# Nanobody variants against a RelE/ParE family toxin

The target is a RelE/ParE family toxin of a type II toxin-antitoxin system from Actinomycetota.

Target sequence: MNPTDVELHDEIEAWLSRLGQRDWDRVAVIIDRLATSGAAVRMPLSRSLGDGLFELRFTLRQTARRITYRFTKDGRIVLLTTFRKQRGNERHEVARAKRVAAQCAIEYP

Starting nanobody sequence: QVQLQESGGGLVQPGGSLRLSCAASGFTFRRYWMSWVRQAPEKGLEWVSTISSKEWIIYYKDSVKGRFTVSRDNAKNTLYLQMNSLKPEDAAQYYCARVSILSEVRGVPDDILRGQGTQVTVSS

Here is the predicted structure of the unmutated complex.
Amino acid sequence: MNPTDVELHDEIEAWLSRLGQRDWDRVAVIIDRLATSGAAVRMPLSRSLGDGLFELRFTLRQTARRITYRFTKDGRIVLLTTFRKQRGNERHEVARAKRVAAQCAIEYP
Amino acid sequence: QVQLQESGGGLVQPGGSLRLSCAASGFTFRRYWMSWVRQAPEKGLEWVSTISSKEWIIYYKDSVKGRFTVSRDNAKNTLYLQMNSLKPEDAAQYYCARVSILSEVRGVPDDILRGQGTQVTVSS
């Protein structure tokens, strides 16, 4: 198990910096679970979005929250984008996450 | 081999200042969240401060907020702790550590005591 294998893209670190203590505690457990389980994480916590992109799925303050992520070549996890699941926004958010993932792959192959 | 070397401690009067350094090698420093931890004689380890890899998230133990400033230079693989308005209760051996999981960001990391630490003594 290697929790140091989780890295945060700018959007994720910025979002985390705005969380209150209770929300942080909830999100930290979820991210740590991803770090512990790696590629073995499955539905309902994680869903593949294609092209090596994945999303964490959870509820925060009774609102569906998504965090997108990818794996690096050496097996590390990079958290990329986050959004609240809303009616009709997922296609746009997935497209955005794929663009961020492509940029991330330059810095974190 | 992961190496962390603390320095910058010394003897100061109450109200004085010190700047601690932690030199890191053997791992990709810029990828890790880092913490400062301290231990007074015959006491357990006490978490002091944590800084994220990108420096955007910073936490302090309540008793040091406003007096201590954690910072890092990712190009020099060095973590810093500026300590101002020092009090006798701040006297301790100070250690830096890598944060292993996000639930450790406001607590003592599992991967600690890599270096010898650096002693801070406050005369009263």

Every structure and every effect on binding described here is a computed prediction, not a measurement.

## p.Lys54Asn

The mutation shortens and neutralizes Lys54 in the binder's CDR2 (numbering is sequential along each chain). The lysine lies against target His9, Asp10 and Glu13, forming a salt bridge with Asp10. The variant is predicted to bind far more weakly, so the starting sequence remains the working design. No reliable pose emerges; asparagine probably covers this acidic patch poorly.

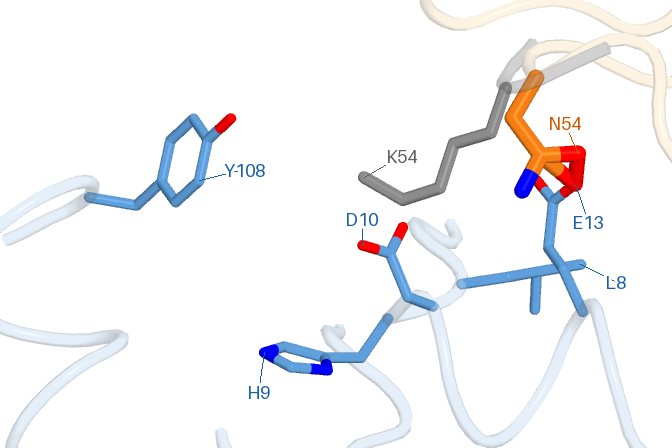
Close-up of p.Lys54Asn, with the old side chain gray, the new one orange, and target residues including His9, Asp10 and Glu13 blue. Only one of the repeated predictions is pictured each time, with dashes for its possible hydrogen bonds; the text counts only contacts that most of the models share.

## p.Ser53Thr and p.Ile57Phe

Both CDR2 side chains grow. Ser53 only grazes target Glu13, whereas Ile57 nestles among target Glu13, Leu16, Ser17 and Trp24. Predicted affinity decreases sharply, and the pair is dropped. The binder cannot be placed with confidence. Phenylalanine may be too bulky for this niche, although threonine could also contribute.

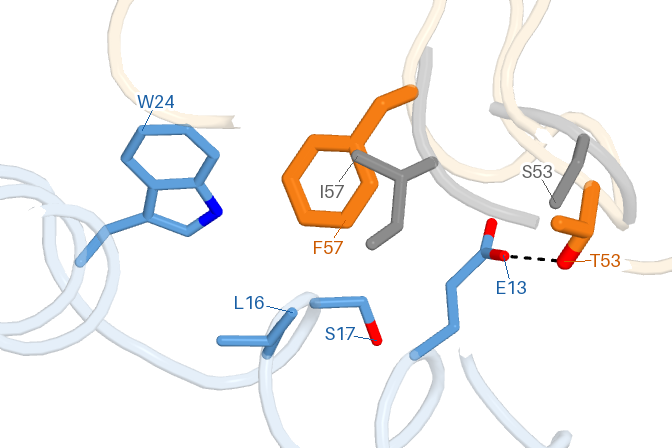
p.Ser53Thr and p.Ile57Phe with target Glu13, Leu16, Ser17 and Trp24.

## p.Trp56Leu and p.Ile101Leu

Trp56 in CDR2 covers Asp10, Glu13 and Ala14 on a target helix, while Ile101 in CDR3 touches target Pro3 and Asp32. The variant outperforms in silico and becomes the working design. Leu56 loses the Asp10 contact but keeps the others, including a backbone hydrogen bond to Glu13. Leu101 has the same partners as isoleucine. These contacts do not explain the gain.

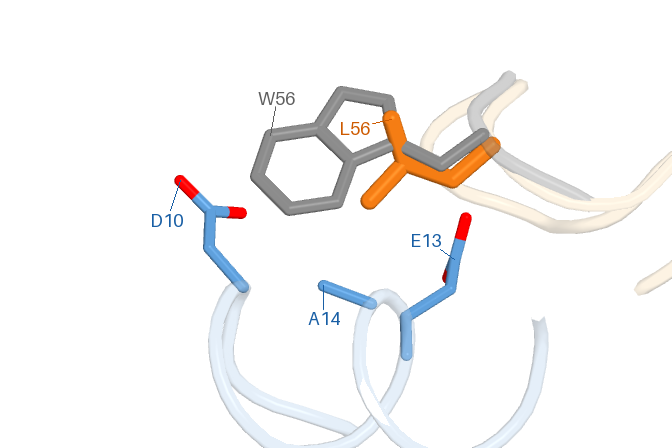
p.Trp56Leu beside target Asp10, Glu13 and Ala14.

## p.Arg106Glu

This mutation reverses the charge of CDR3 Arg106, which hydrogen-bonds to target Gln21. It is predicted to be strongly deleterious and is not kept. No dependable pose is found. The arginine pairs with target Asp25 in the starting design, so a glutamate here plausibly meets repulsion.

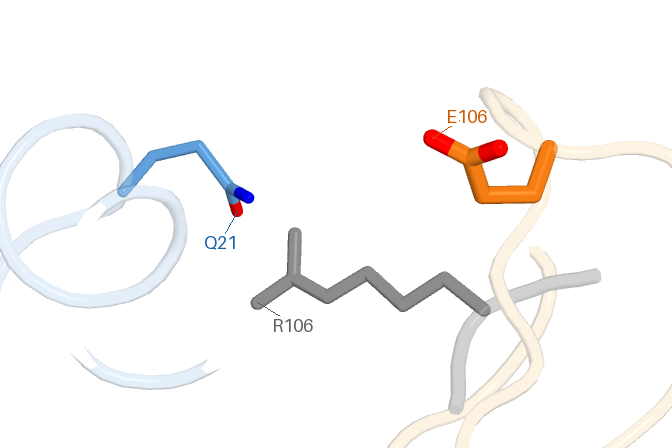
p.Arg106Glu laid onto the earlier design's pose, near target Gln21.

## p.Trp33Phe

A smaller aromatic ring replaces CDR1 Trp33, which rests against target Leu8 and Trp24. The variant is predicted to bind more tightly and is carried forward. Phe33 retains only the Leu8 contact, while binder Arg106 trades its hydrogen bond to target Gln21 for a salt bridge with Asp25. The smaller ring may let neighboring loops settle more comfortably.

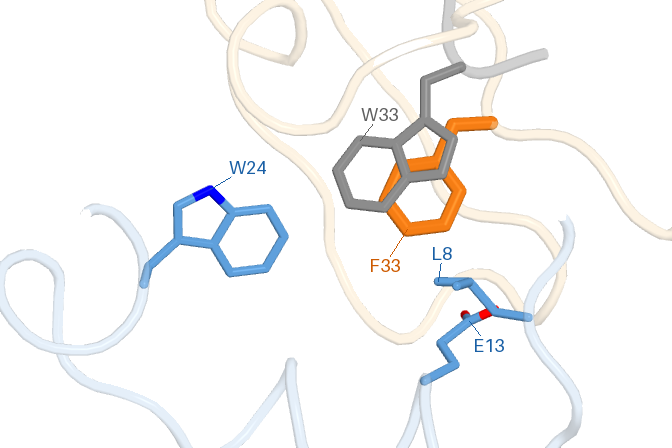
p.Trp33Phe with target Leu8, Glu13 and Trp24.

## p.Ser100Leu

Ser100 in CDR3, which has no persistent target contact, becomes larger and hydrophobic. Predicted affinity increases, and Leu100 joins the working design. Leucine makes no lasting contact either, so the interface offers no direct explanation. An effect on loop shape is possible.

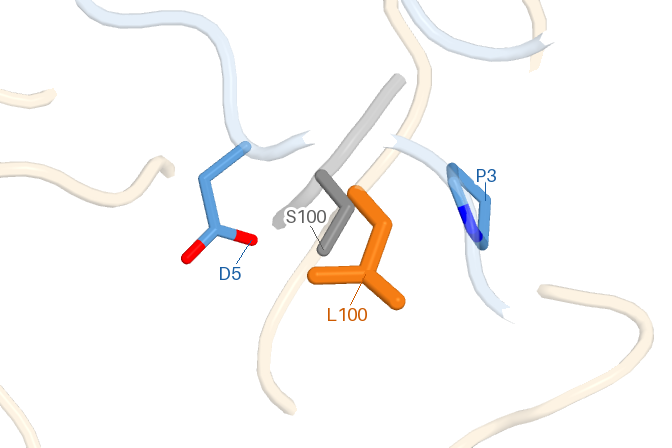
p.Ser100Leu near target Pro3 and Asp5.

## p.Lys54Val

A short, branched side chain replaces binder Lys54, which touches target His9, pairs with Asp10 and makes a backbone hydrogen bond to Glu13. The variant underperforms severely in silico and is set aside. Its placement on the target is uncertain. Valine probably offers neither the reach nor the polarity that suits this patch.

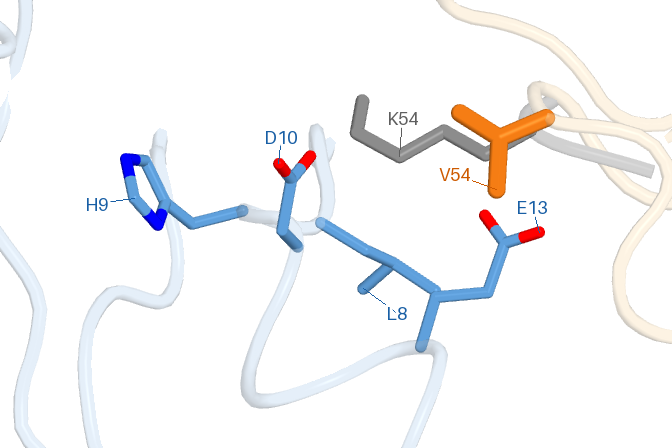
p.Lys54Val laid onto the earlier design's pose, with target Leu8, His9, Asp10 and Glu13.

## p.Leu100Trp and p.Val105Gly

One CDR3 side chain grows and another disappears. Leu100 has no stable partner, while Val105 leans on target Trp24. The pair is predicted to be harmful and is not adopted. Trp100 reaches target Asn2 and Pro3, hydrogen-bonding to the Pro3 backbone. However, Gly105 loses contact with the target, and binder Leu102 loses its backbone hydrogen bond to Trp24. The losses around that ring may outweigh the new contacts.

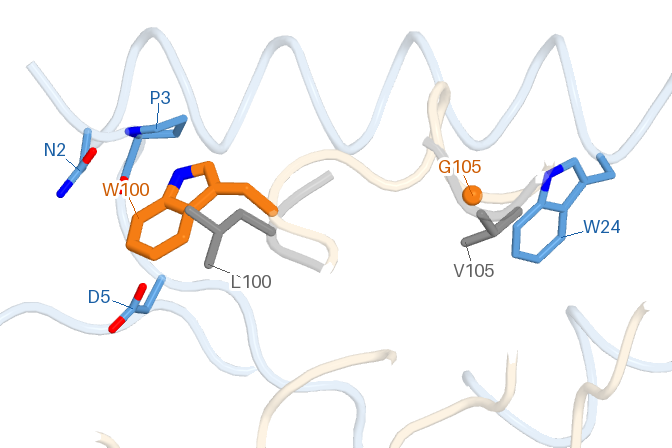
p.Leu100Trp and p.Val105Gly with target Asn2, Pro3, Asp5 and Trp24.

## p.Glu55Ser

The mutation removes a negative charge from CDR2, where Glu55 makes a backbone hydrogen bond to target Glu13. It is predicted to be neutral, and the working design keeps glutamate. Ser55 merely brushes Glu13, suggesting that the bond is dispensable or that shedding charge near an acidic surface offsets its loss.

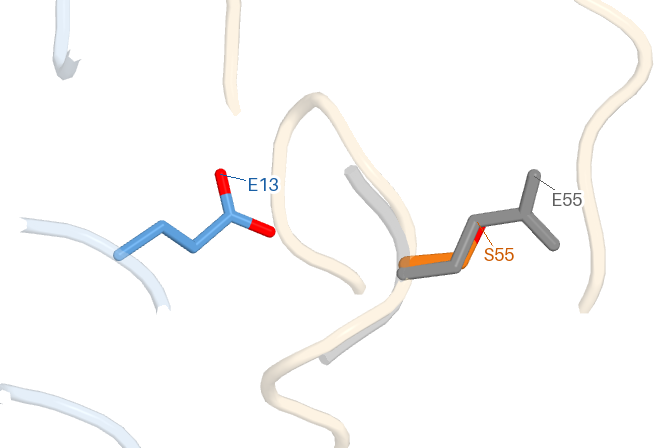
p.Glu55Ser next to target Glu13.

## p.Lys54His and p.Glu55Lys

These mutations move the lysine one place along CDR2. Beforehand, Lys54 forms a salt bridge with target Asp10, and both positions make backbone hydrogen bonds to target Glu13. Predicted affinity is essentially unchanged, and neither mutation is kept.

His54 touches Asp10, preserves the Glu13 bond and adds one to the backbone of target Leu8. Lys55 hardly reaches Glu13, and binder Arg106 loses its salt bridge with target Asp25. The Asp10 salt bridge thus seems replaceable, perhaps through histidine's polar contacts or the neighboring positive charge.

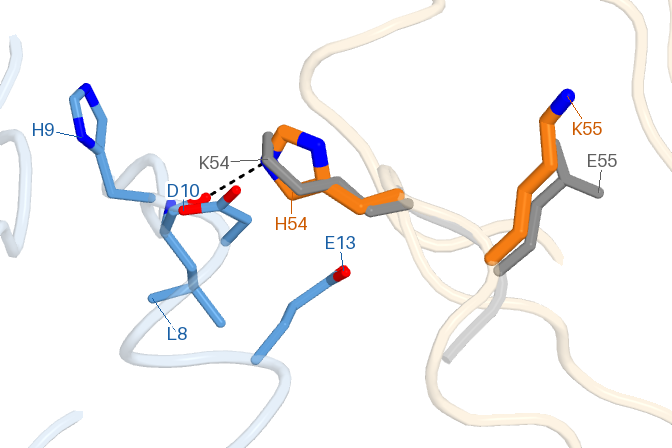
p.Lys54His and p.Glu55Lys with target Leu8, His9, Asp10 and Glu13.

## p.Ile57Trp and p.Leu102His

Rings replace two aliphatic binder side chains. Ile57 contacts target Glu13, Leu16, Ser17 and Trp24; Leu102 in CDR3 contacts target Trp24, Ala28 and Ile31. The variant is predicted to bind much more weakly and is discarded.

Trp57 keeps only Ser17 and Trp24, while His102 gives up Trp24 and reaches target Val6 and Leu8. Binder Phe33, Ser53 and Arg106 also gain contacts. A poorer fit at either mutated site probably costs more than these additions provide.

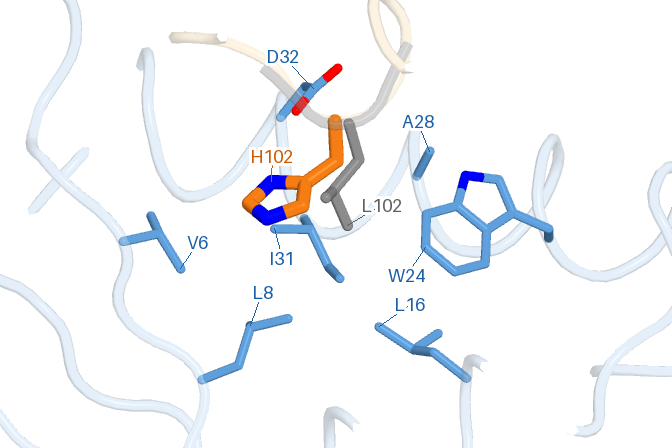
p.Leu102His among target residues including Val6, Leu8, Trp24, Ala28 and Ile31.

## p.Tyr59Phe and p.Asp111Thr

Tyr59 in CDR2 skims target Trp24, and Asp111 in CDR3 has no regular target partner. The mutations are predicted to be harmless but bring no advantage, so the working design stands. Binder Phe59 and Phe33 now both lie against Trp24, while Thr111 remains unengaged. Extra contact with this ring does not appear sufficient for a gain.

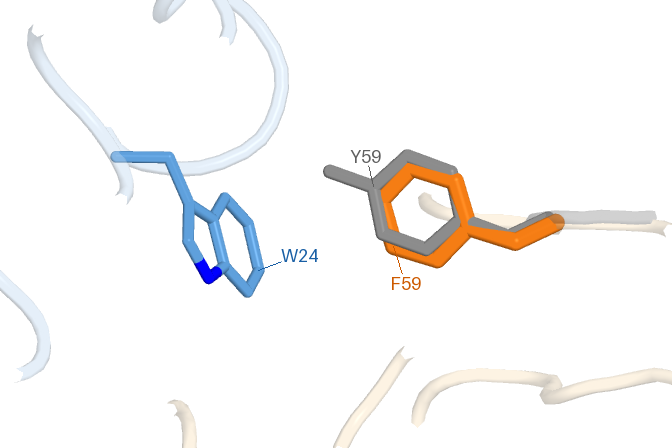
p.Tyr59Phe beside target Trp24.

## p.Asp110Pro

Proline replaces CDR3 Asp110, which makes no sustained contact with the target. The variant performs about equally in silico and is not carried forward. Pro110 also stays out of the interface, which may explain why the lost charge and restricted backbone are tolerated.

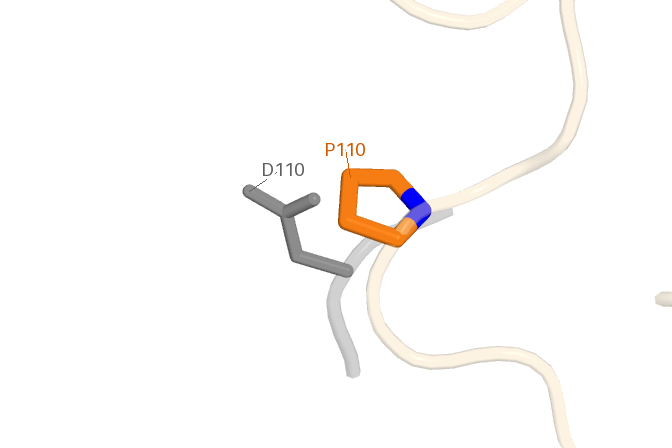
p.Asp110Pro, with no target residue close enough to be drawn.

## p.Lys54Gly and p.Leu101Ile

Binder Lys54 loses the side chain that spans target His9, Asp10 and Glu13, and Leu101, touching target Asp32, reverts to isoleucine. Predicted affinity decreases, so both are dropped. Gly54 retains only the backbone hydrogen bond to Glu13, while Ile101 contacts target Pro3 and Asp32. Uncovering the acidic patch is a likely cost, though the reversion may share responsibility.

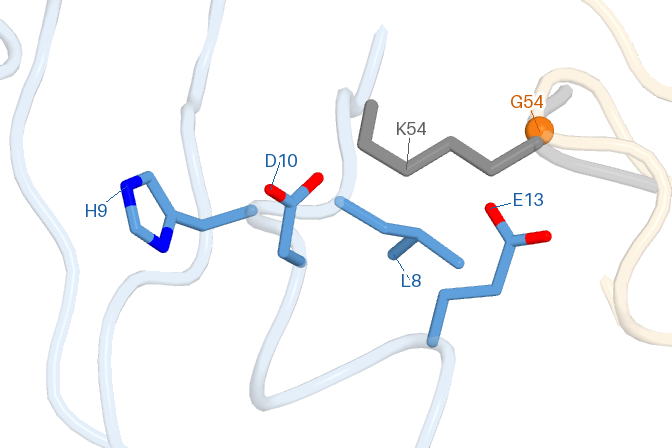
p.Lys54Gly with target Leu8, His9, Asp10 and Glu13.

## p.Arg31Glu and p.Ser53Asn

Arg31 in CDR1 forms a salt bridge with target Glu7 and also lies against the like-charged target Arg76. Binder Ser53 lightly touches target Glu13. The combination is predicted to be deleterious and is not retained. Glu31 puts a negative charge beside Glu7, Asn53 remains marginal, and binder Glu55 loses its bond to Glu13, although binder Phe33 gains contact with target Trp24. Turning attraction to Glu7 into repulsion is a plausible cause.

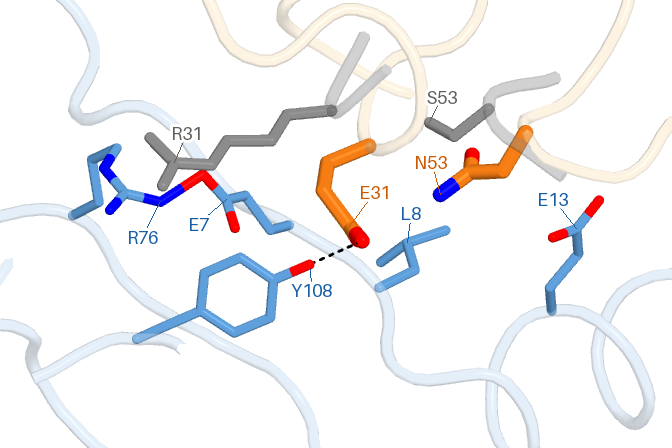
p.Arg31Glu and p.Ser53Asn with target residues including Glu7, Glu13 and Arg76.

## p.Leu102Met and p.Asp111Leu

Binder Leu102 sits against target Trp24, Ala28 and Ile31, with backbone hydrogen bonds to Trp24 and Asp32. Binder Asp111 has no stable partner on the target. The pair is predicted to be neutral, leaving the working design as it is. Met102 preserves all but the hydrogen bond to Trp24, Leu111 stays unengaged, and binder Ser53 gains a hydrogen bond to target Glu13. Flexible, nonpolar methionine seems a fair substitute for leucine.

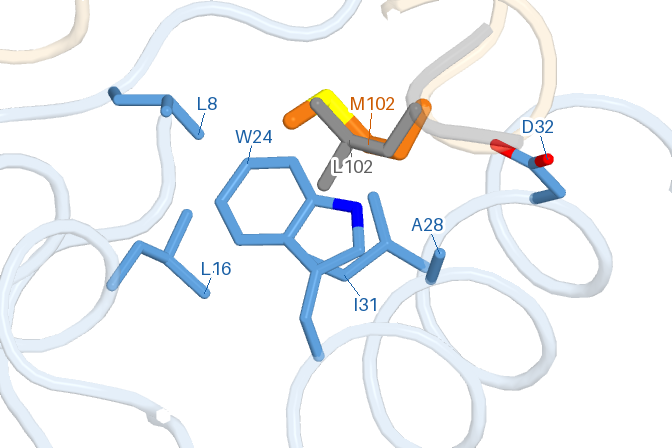
p.Leu102Met among target residues including Trp24, Ala28, Ile31 and Asp32.

## p.Leu102Arg and p.Arg106Tyr

Here a positive charge moves within CDR3. Leu102 occupies the surface formed by target Trp24, Ala28 and Ile31, while Arg106 touches target Gln21 and pairs with Asp25. Predicted affinity decreases steeply, and the variant is set aside. No trustworthy pose results. Burying a charge on a nonpolar surface is probably costly, and removing the one near Asp25 may add to the penalty.

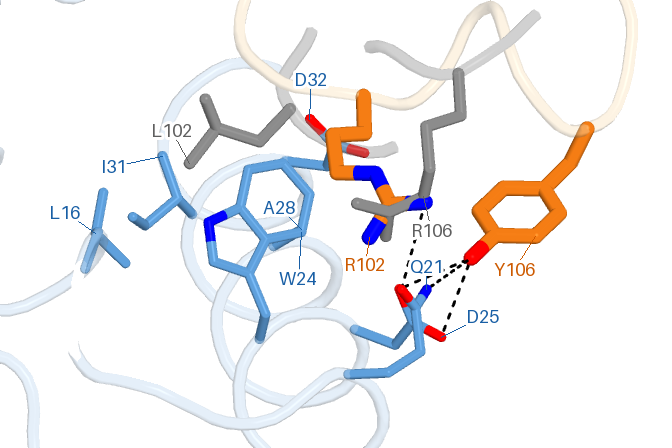
p.Leu102Arg and p.Arg106Tyr with target residues including Gln21, Trp24, Asp25, Ala28 and Ile31.

## p.Leu56Trp and p.Tyr59Asn

In CDR2, Leu56, which contacts target Glu13 and Ala14, returns to tryptophan. Tyr59, at the fringe of target Trp24, becomes asparagine. The pair is predicted to be beneficial and enters the working design.

Trp56 again reaches target Asp10, whereas Asn59 has no consistent contact. Binder Leu100 now meets target Pro3, and binder Leu102 loses its hydrogen bond to Trp24. Broader coverage of the helix may help, but neither mutation is tested alone, and the opposite change at position 56 also belongs to a favorable pair.

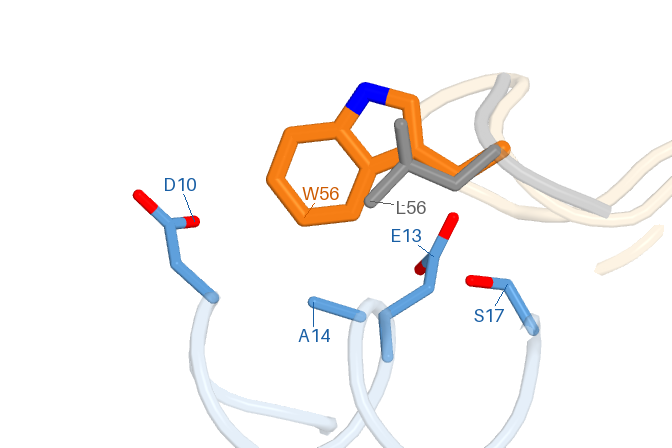
p.Leu56Trp beside target Asp10, Glu13, Ala14 and Ser17.

## p.Leu102Trp and p.Val105Ile

Both CDR3 side chains grow. Leu102 and Val105 share target Trp24, and Leu102 also contacts target Ala28, Ile31 and Asp32. The variant underperforms by a wide margin in silico and is not kept.

The binder shifts: Trp102 scarcely reaches Trp24, and Ile105 moves to target Asp25. New contacts appear, including a salt bridge from binder Arg98 to target Asp5, but CDR2 loses interactions with target Asp10 and Glu13. The added bulk probably cannot fit in the original pose.

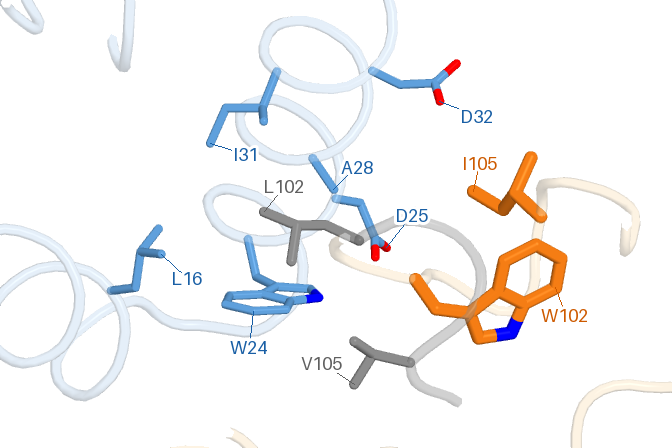
p.Leu102Trp and p.Val105Ile with target residues including Trp24, Asp25, Ala28 and Ile31.

## The final design: p.Trp33Phe, p.Tyr59Asn, p.Ser100Leu and p.Ile101Leu

The best design of the series carries these four mutations and is predicted to bind far more tightly than the start.

Final sequence: QVQLQESGGGLVQPGGSLRLSCAASGFTFRRYFMSWVRQAPEKGLEWVSTISSKEWIINYKDSVKGRFTVSRDNAKNTLYLQMNSLKPEDAAQYYCARVLLLSEVRGVPDDILRGQGTQVTVSS

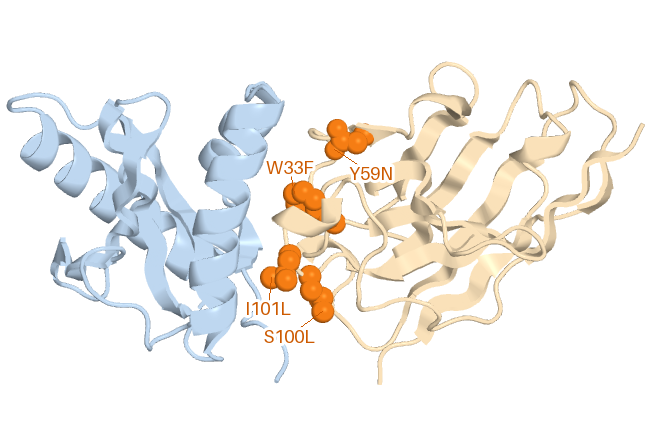
The whole final complex, with the target pale blue, the binder pale orange, and side chains that differ from the start as orange spheres.

## What this target wants from a binder

The predictions favor positive or polar side chains opposite the target's acidic residues: binder Arg31 at Glu7, Lys54 at Asp10 and Glu13, and Arg106 near Gln21 and Asp25. Histidine is tolerated at 54 when accompanied by Lys55. Variants with asparagine, valine or glycine at 54, or glutamate at 31 or 106, are disfavored.

Around target Trp24, they favor moderately sized aliphatic groups: binder Ile57, Val105, and leucine or methionine at 102. Variants with rings at 57 or 102, or arginine at 102, are predicted to bind far more weakly, although each carries a second mutation. At binder position 33, facing target Leu8, phenylalanine is preferred to tryptophan.

The modelled interface also rests on hydrogen bonds from CDR2 to target Glu13 and from binder Leu102 and Ser103 to target Asp32. At its edge, binder Leu100 is predicted to be helpful by itself, whereas Trp56, Asn59 and Leu101 are supported only in combinations. Binder positions 55, 110 and 111 appear tolerant of the changes tried. Overall, the predictions favor preserving charge complementarity and avoiding extra bulk or charge in the hydrophobic center.